The starting design was a nanobody modelled against a LuxR family transcriptional regulator from an unclassified Bradyrhizobium, possibly just one domain of it. It sat with CDR2 against a helical surface and CDR3 along a neighbouring loop. All structures and binding effects here are computed predictions, not experimental measurements.

Target sequence: MYASGQVARVEVERAVTAPASLRVLVIDDDESVGAAIKVFLARRRCRTELASGAYAGIQALGLSDFDIVLVDLFMTGMSGLDAIAYIRQRSAVPIIAMSGFRLRSSLEPIDYLGTAMQRGASSCIRKPFSSRQLIEAIDLSLGSGVHSGVSLR

Starting nanobody, numbered sequentially rather than by an antibody scheme: QVQLVESGGGLVQAGGSLRLSCAASRRIDDGYTIAWFRQAPGKEREFVAKIIIPLDFPTYGDSVKGRFTISRDNAEYLVYLQMDSLKPEDTAVYYCAALDPRSYYFDLDDFHYWGQGTQVTVSS

Folding the sequences together gives this model.
Amino acid sequence: MYASGQVARVEVERAVTAPASLRVLVIDDDESVGAAIKVFLARRRCRTELASGAYAGIQALGLSDFDIVLVDLFMTGMSGLDAIAYIRQRSAVPIIAMSGFRLRSSLEPIDYLGTAMQRGASSCIRKPFSSRQLIEAIDLSLGSGVHSGVSLR
Amino acid sequence: QVQLVESGGGLVQAGGSLRLSCAASRRIDDGYTIAWFRQAPGKEREFVAKIIIPLDFPTYGDSVKGRFTISRDNAEYLVYLQMDSLKPEDTAVYYCAALDPRSYYFDLDDFHYWGQGTQVTVSS
């Protein structure tokens, strides 16, 4: 039983095999979404850190290594598309782009997820998503480099 | 409220260069994005380049990538657009714009502060 002390670390649920803890960064300015993801991933042997916007997330990446980054595309200040491009120029870390549900009242039809892939995302997921959909997206992103200790089926 | 003033426009021959400047009426706080747009007669406004402050992170529209460079001068609240290898198709009014850091950014309508524009004319 490990408690790493205080901030941003969560003891994850034990996996089926001899697992290494998966370090996950979630960049999303919606605190309720970040909290839900953290709960989902705690049950799957992940240590999840939340960043409440692109700048906080980029700062966290400069301070620690992560196995995967989840980036919301629709944030204030700096868009997730710009954050993905910035991160990819500096790191090969797998990035999952998260798209929110959005009414297109003033925007042209834009393939936000396709654009995220062009900017360096490893995979995409649409909100709202289930815990299973999130795990599948993580597995896909890690599966091209396969991290068997945390993969779920 | 921020006011933006463009300068440096003019007439130039194809293959030439110009540098545009965007001056802000006051300090641009952390989190602002400054962008250049252009509009040719009868056409929609087109994204040219932007720089995300304080990351000093530029991005470019496809039509200008490799020919234009956006930069800033930290001491003077100035943003520059260096335009090289100019083509007649680059002829337009160029606008400087600023994105409020509290706004989502995926649309031209997200930019709340706009300059008056400066004319760039590239002769063949």

In CDR2, K50 formed a salt bridge with target D82, while I52, P54, L55 and F57 covered target Y55, M78, D82, A85, Y86 and Q89. In CDR3, P101 and S103 made main-chain hydrogen bonds to target G77, and Y104 and F106 lay around target F74.

The first candidate, I52A+F106I, was predicted to impair binding relative to the start. Binder I52 had rested on target M78 and D82, and F106 on target L73, F74, L81 and Y112. Both swaps removed hydrophobic surface, a plausible cost, but the variant had no reliable pose in which to check this.

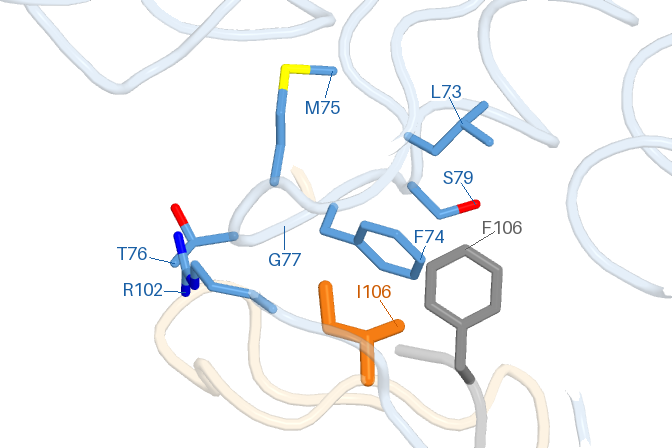
F106I near target L73, F74 and R102, with the old side chain gray, the new one orange and target residues blue. These views use one predicted model apiece and draw its polar contacts as dashes; the description keeps to bonds found in a majority of the models.

I52L+Y104W was also predicted to impair binding. Leucine moved the branch point of the side chain facing target M78, and tryptophan put a larger ring where tyrosine had met target F74, M75 and T76. Though chemically conservative, the pair left the placement uncertain.

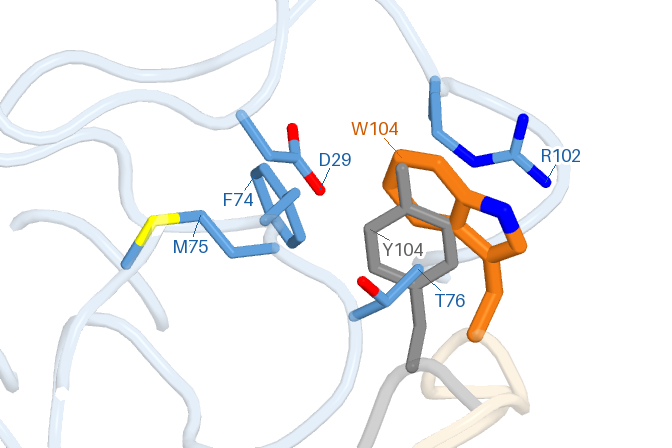
Y104W beside target F74, M75, T76 and R102.

With K50Y+F106W, the prediction was again impaired binding. Tyrosine could not replace the charge that binder K50 offered target D82, and tryptophan enlarged the ring beside target L81 and Y112. Either might explain why no convincing complex emerged.

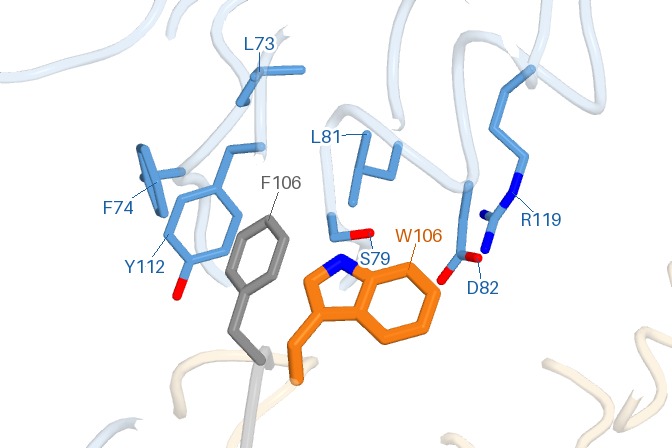
F106W, overlaid on the earlier pose, among target L73, F74, L81 and Y112.

P101S+S103L was predicted to impair binding too. Both binder residues had bonded to target G77 through their backbones, which in principle any side chain allows. The pose nevertheless became doubtful, perhaps because losing proline's rigidity or adding leucine's bulk changed the loop's shape.

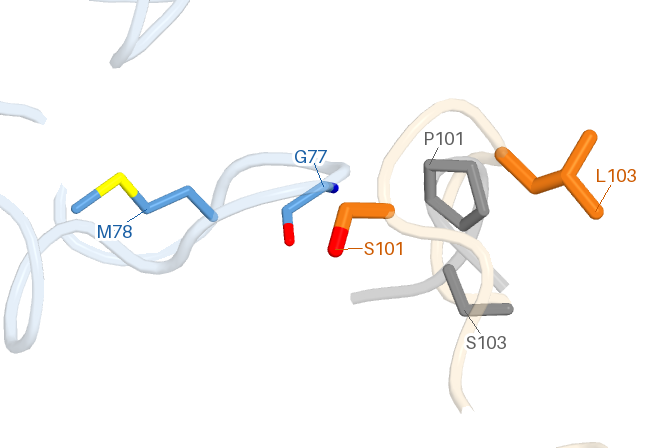
P101S+S103L, overlaid on the earlier pose, beside target G77 and M78.

P54L+Y105Q was predicted to improve binding and became the running best. Binder L54 kept proline's contact with target Y55, using a longer, more flexible side chain. Binder Y105 had only grazed target M75, S79 and D82, and glutamine just brushed S79. Elsewhere, binder Y104 gained a hydrogen bond to target R102 and L108 settled on target L81, while F106 left target F74 and Y112. CDR3 seemed to have rearranged, but neither swap could be credited alone.

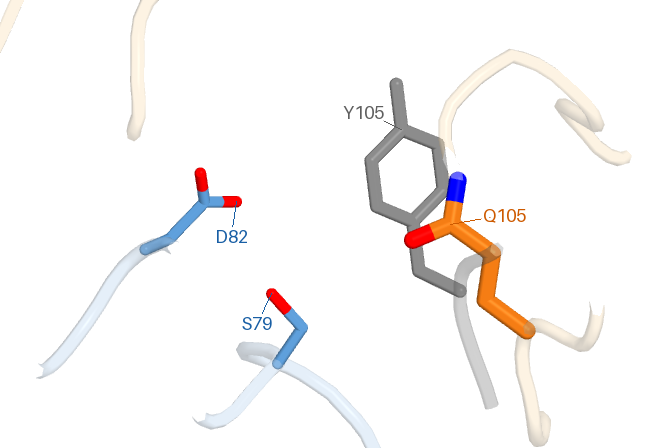
Y105Q near target S79 and D82.

Against this new running best, D100T+L108K was predicted to impair binding severely. Binder D100 had hardly reached target G77, whereas L108 lay on target L81. Putting a charge at that hydrophobic contact was one possible reason the model no longer settled on a pose.

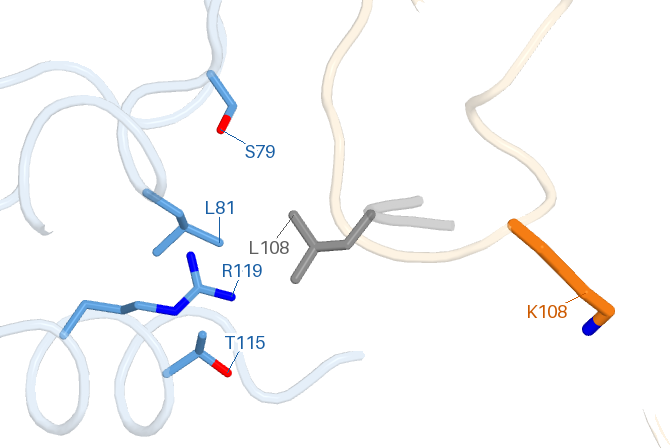
L108K, overlaid on the earlier pose, near target L81, T115 and R119.

I52V+F57V brought a large predicted impairment of binding. Binder I52 had been touching target Y55, M78 and D82, with F57 spread across target A85, Y86 and Q89. The shorter valines probably covered too little of this helical surface, and no dependable pose remained.

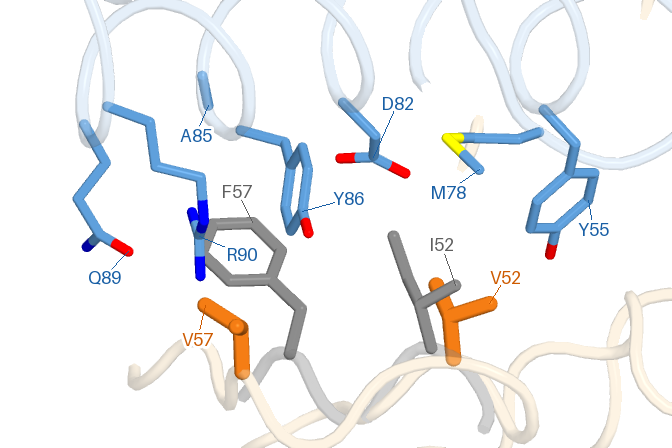
I52V+F57V, overlaid on the earlier pose, facing target M78, D82, A85 and Y86.

L55R+D107I was predicted to impair binding sharply. Arginine brought a charge to where binder L55 had nestled among target Y55, M78 and Y86, and isoleucine removed the salt bridge from binder D107 to target R104. Both changes looked chemically unfavourable, although the uncertain model could not separate them.

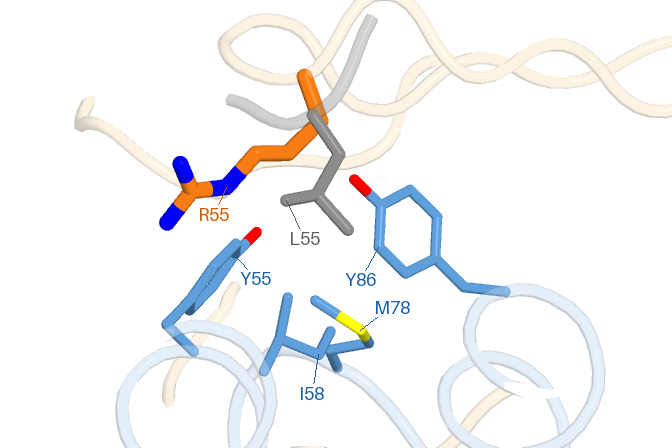
L55R, overlaid on the earlier pose, among target Y55, I58, M78 and Y86.

For F57W+P101S, binding was predicted to be greatly impaired. The binder gained a bulkier ring over target A85 and Y86 and again lost the proline beside target G77. As with the earlier P101S candidate, no trustworthy pose resulted, which cast suspicion on that swap without clearing the tryptophan.

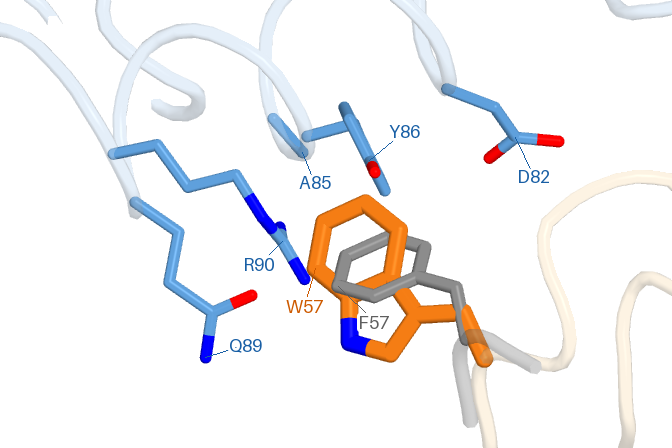
F57W against target A85, Y86 and Q89.

F57I+Q105N was likewise predicted to impair binding heavily, with the nanobody's position unresolved. Binder Q105 had made little contact beyond a light touch on target S79. That made F57I the likelier cause, since isoleucine lacks the flat ring that had covered target A85, Y86 and Q89.

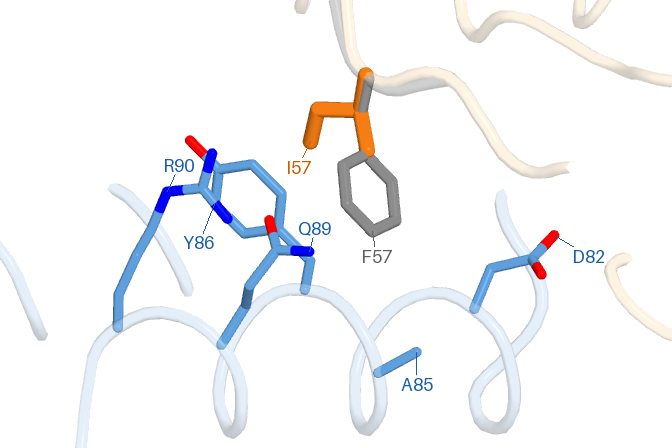
F57I, overlaid on the earlier pose, near target A85, Y86 and Q89.

F106N+L108E was predicted to impair binding by a wide margin. By then binder F106 only skimmed target R102, but L108 still leaned on target L81. Making both polar may have stripped CDR3 of useful hydrophobic surface, though there was no firm pose to confirm it.

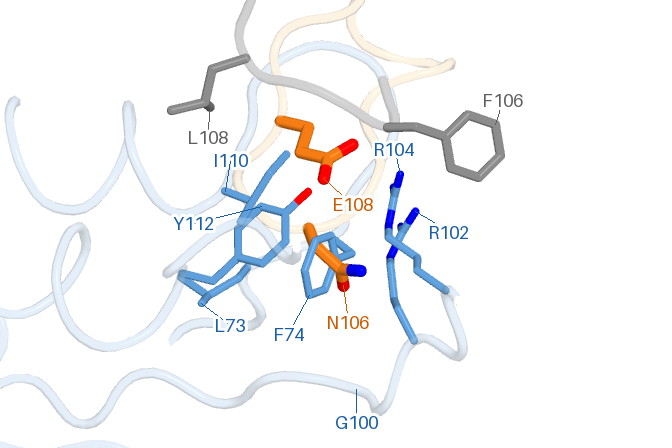
F106N+L108E, overlaid on the earlier pose, near target L73, F74, R102 and Y112.

A steep predicted impairment of binding followed from L55F+Y104H. Phenylalanine may have fitted poorly in the space binder L55 occupied between target Y55, M78 and Y86. Histidine replaced a tyrosine that had contacted target F74 and M75 and hydrogen-bonded to target R102. Neither new side chain could be placed with confidence.

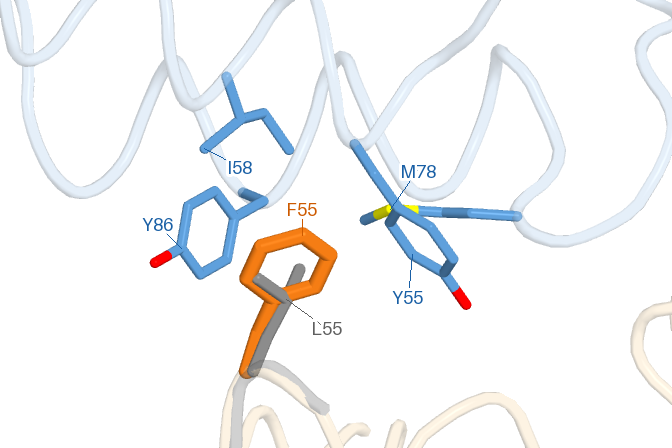
L55F among target Y55, I58, M78 and Y86.

S103Q+L108E was predicted to impair binding strongly and gave no credible pose. It lengthened a binder residue whose backbone held target G77 and once more set a charge beside target L81. Every charged swap at binder 108 had now fared badly, though always in company with another change.

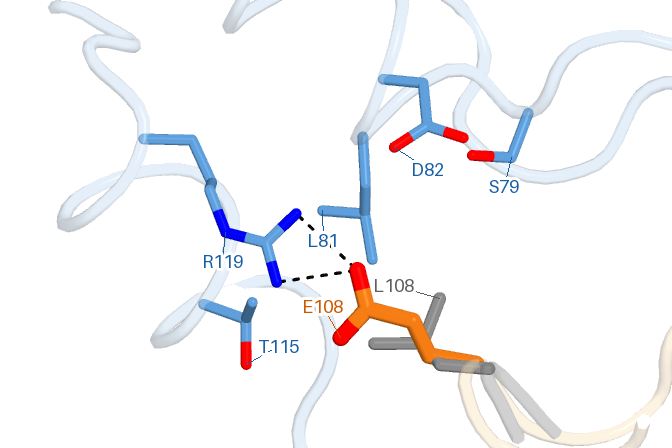
L108E near target S79, L81, D82 and R119.

I52Y+Q105F was predicted to improve binding and took over as the running best. Binder Y52 gave up isoleucine's contact with target Y55 but stayed on target M78 and D82, adding a hydrogen bond to D82. Tyrosine seemed suited to this spot, with a ring for the methionine and a hydroxyl for the carboxylate. Where glutamine had been nearly idle, binder F105 lay against target F74, R102 and R104.

The pose shifted as well. Binder L55 reached target I58, F57 traded target Q89 for M78 and D82, and L108 came off target L81. Either swap, or both, could have driven the gain.

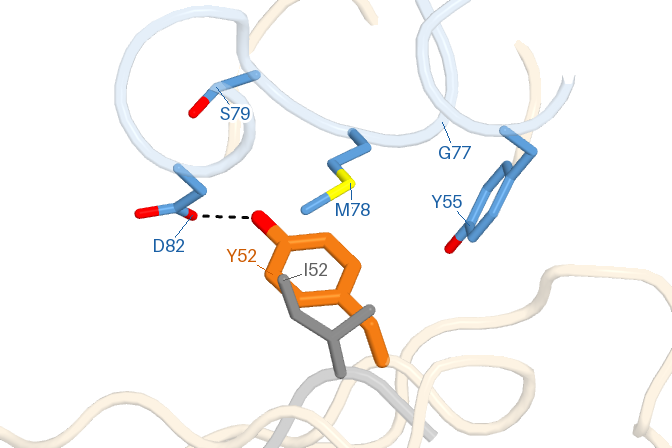
I52Y beside target M78, S79 and D82.

G31R+Y104P was predicted to improve binding greatly, and both swaps were carried forward. In CDR1, glycine had scarcely met target Y55, whereas arginine's long side chain rested against it. Binder P104 only grazed target M75 and T76, surrendering tyrosine's contacts with target F74 and R102.

Its neighbours found new partners. Binder F105 left target F74, R102 and R104 for target L107, which framework F37 also reached, and binder F106 returned to target F74. Proline may have helped by reshaping CDR3, but its share could not be separated from arginine's.

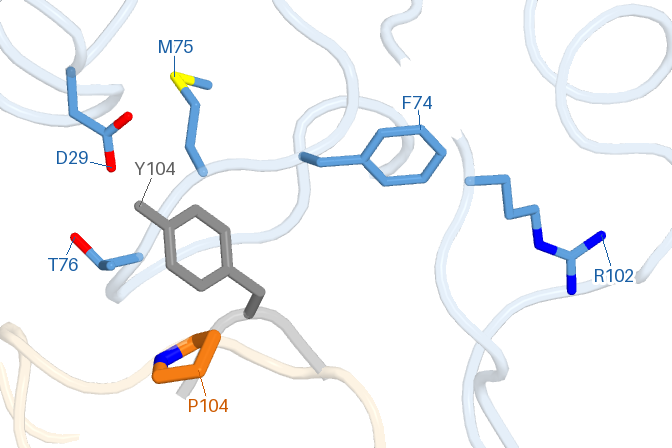
Y104P near target F74, M75, T76 and R102.

Y52I+P101G was predicted to impair binding markedly, so the running best stood. Isoleucine could not make the hydrogen bonds that binder Y52 now formed with target D82 and the backbone of S79. Glycine probably loosened the loop at target G77. With no secure pose, the blame could not be divided.

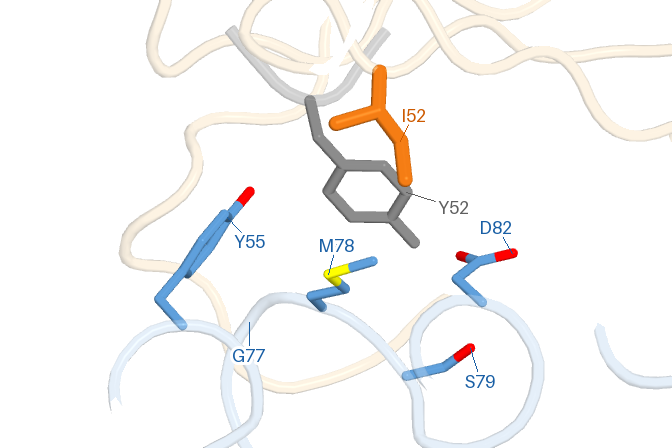
Y52I near target M78, S79 and D82.

The best design overall was therefore the one reached with G31R+Y104P. It differed from the start by G31R+I52Y+P54L+Y104P+Y105F, had a confidently modelled interface, and was predicted to bind far better.

Final sequence: QVQLVESGGGLVQAGGSLRLSCAASRRIDDRYTIAWFRQAPGKEREFVAKIYILLDFPTYGDSVKGRFTISRDNAEYLVYLQMDSLKPEDTAVYYCAALDPRSPFFDLDDFHYWGQGTQVTVSS

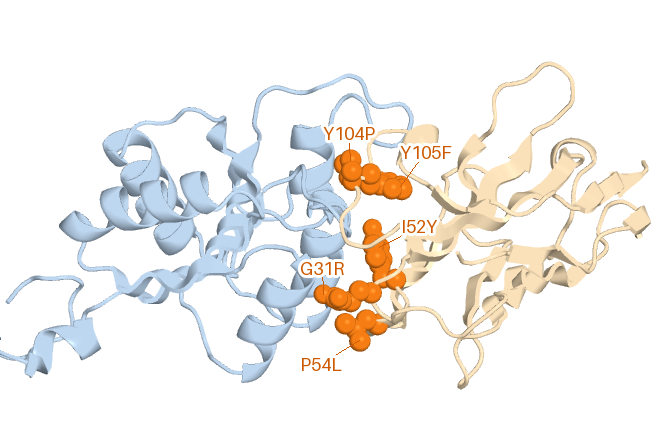
The final complex, with the target pale blue, the binder pale orange and side chains that differ from the start as orange spheres.

On the target's helical surface, the predictions favoured a mostly hydrophobic CDR2 with polar partners for target D82: lysine at binder 50 for the salt bridge and tyrosine at 52 for packing and hydrogen bonding. Binder L55 and F57 covered the patch around target M78 and Y86, while L54 and R31 rested on target Y55.

Along the target's loops, they favoured keeping binder P101 and S103 for backbone bonds to target G77, with proline at 104 and aromatic residues after it. In the final model, binder F105 touched target L107 and E108. Binder F106 contacted target F74, L103 and S105, and its backbone hydrogen-bonded along target S105 to L107. Binder F37 and F111 completed a hydrophobic cluster around target L107.

The predictions disfavoured candidates that replaced binder K50, L55, F57, P101, S103 or F106, put small or aliphatic substitutes at 52, or placed a charge at 108 while it faced target L81. Because every swap was tested in a pair, these preferences applied most securely to the combinations tried.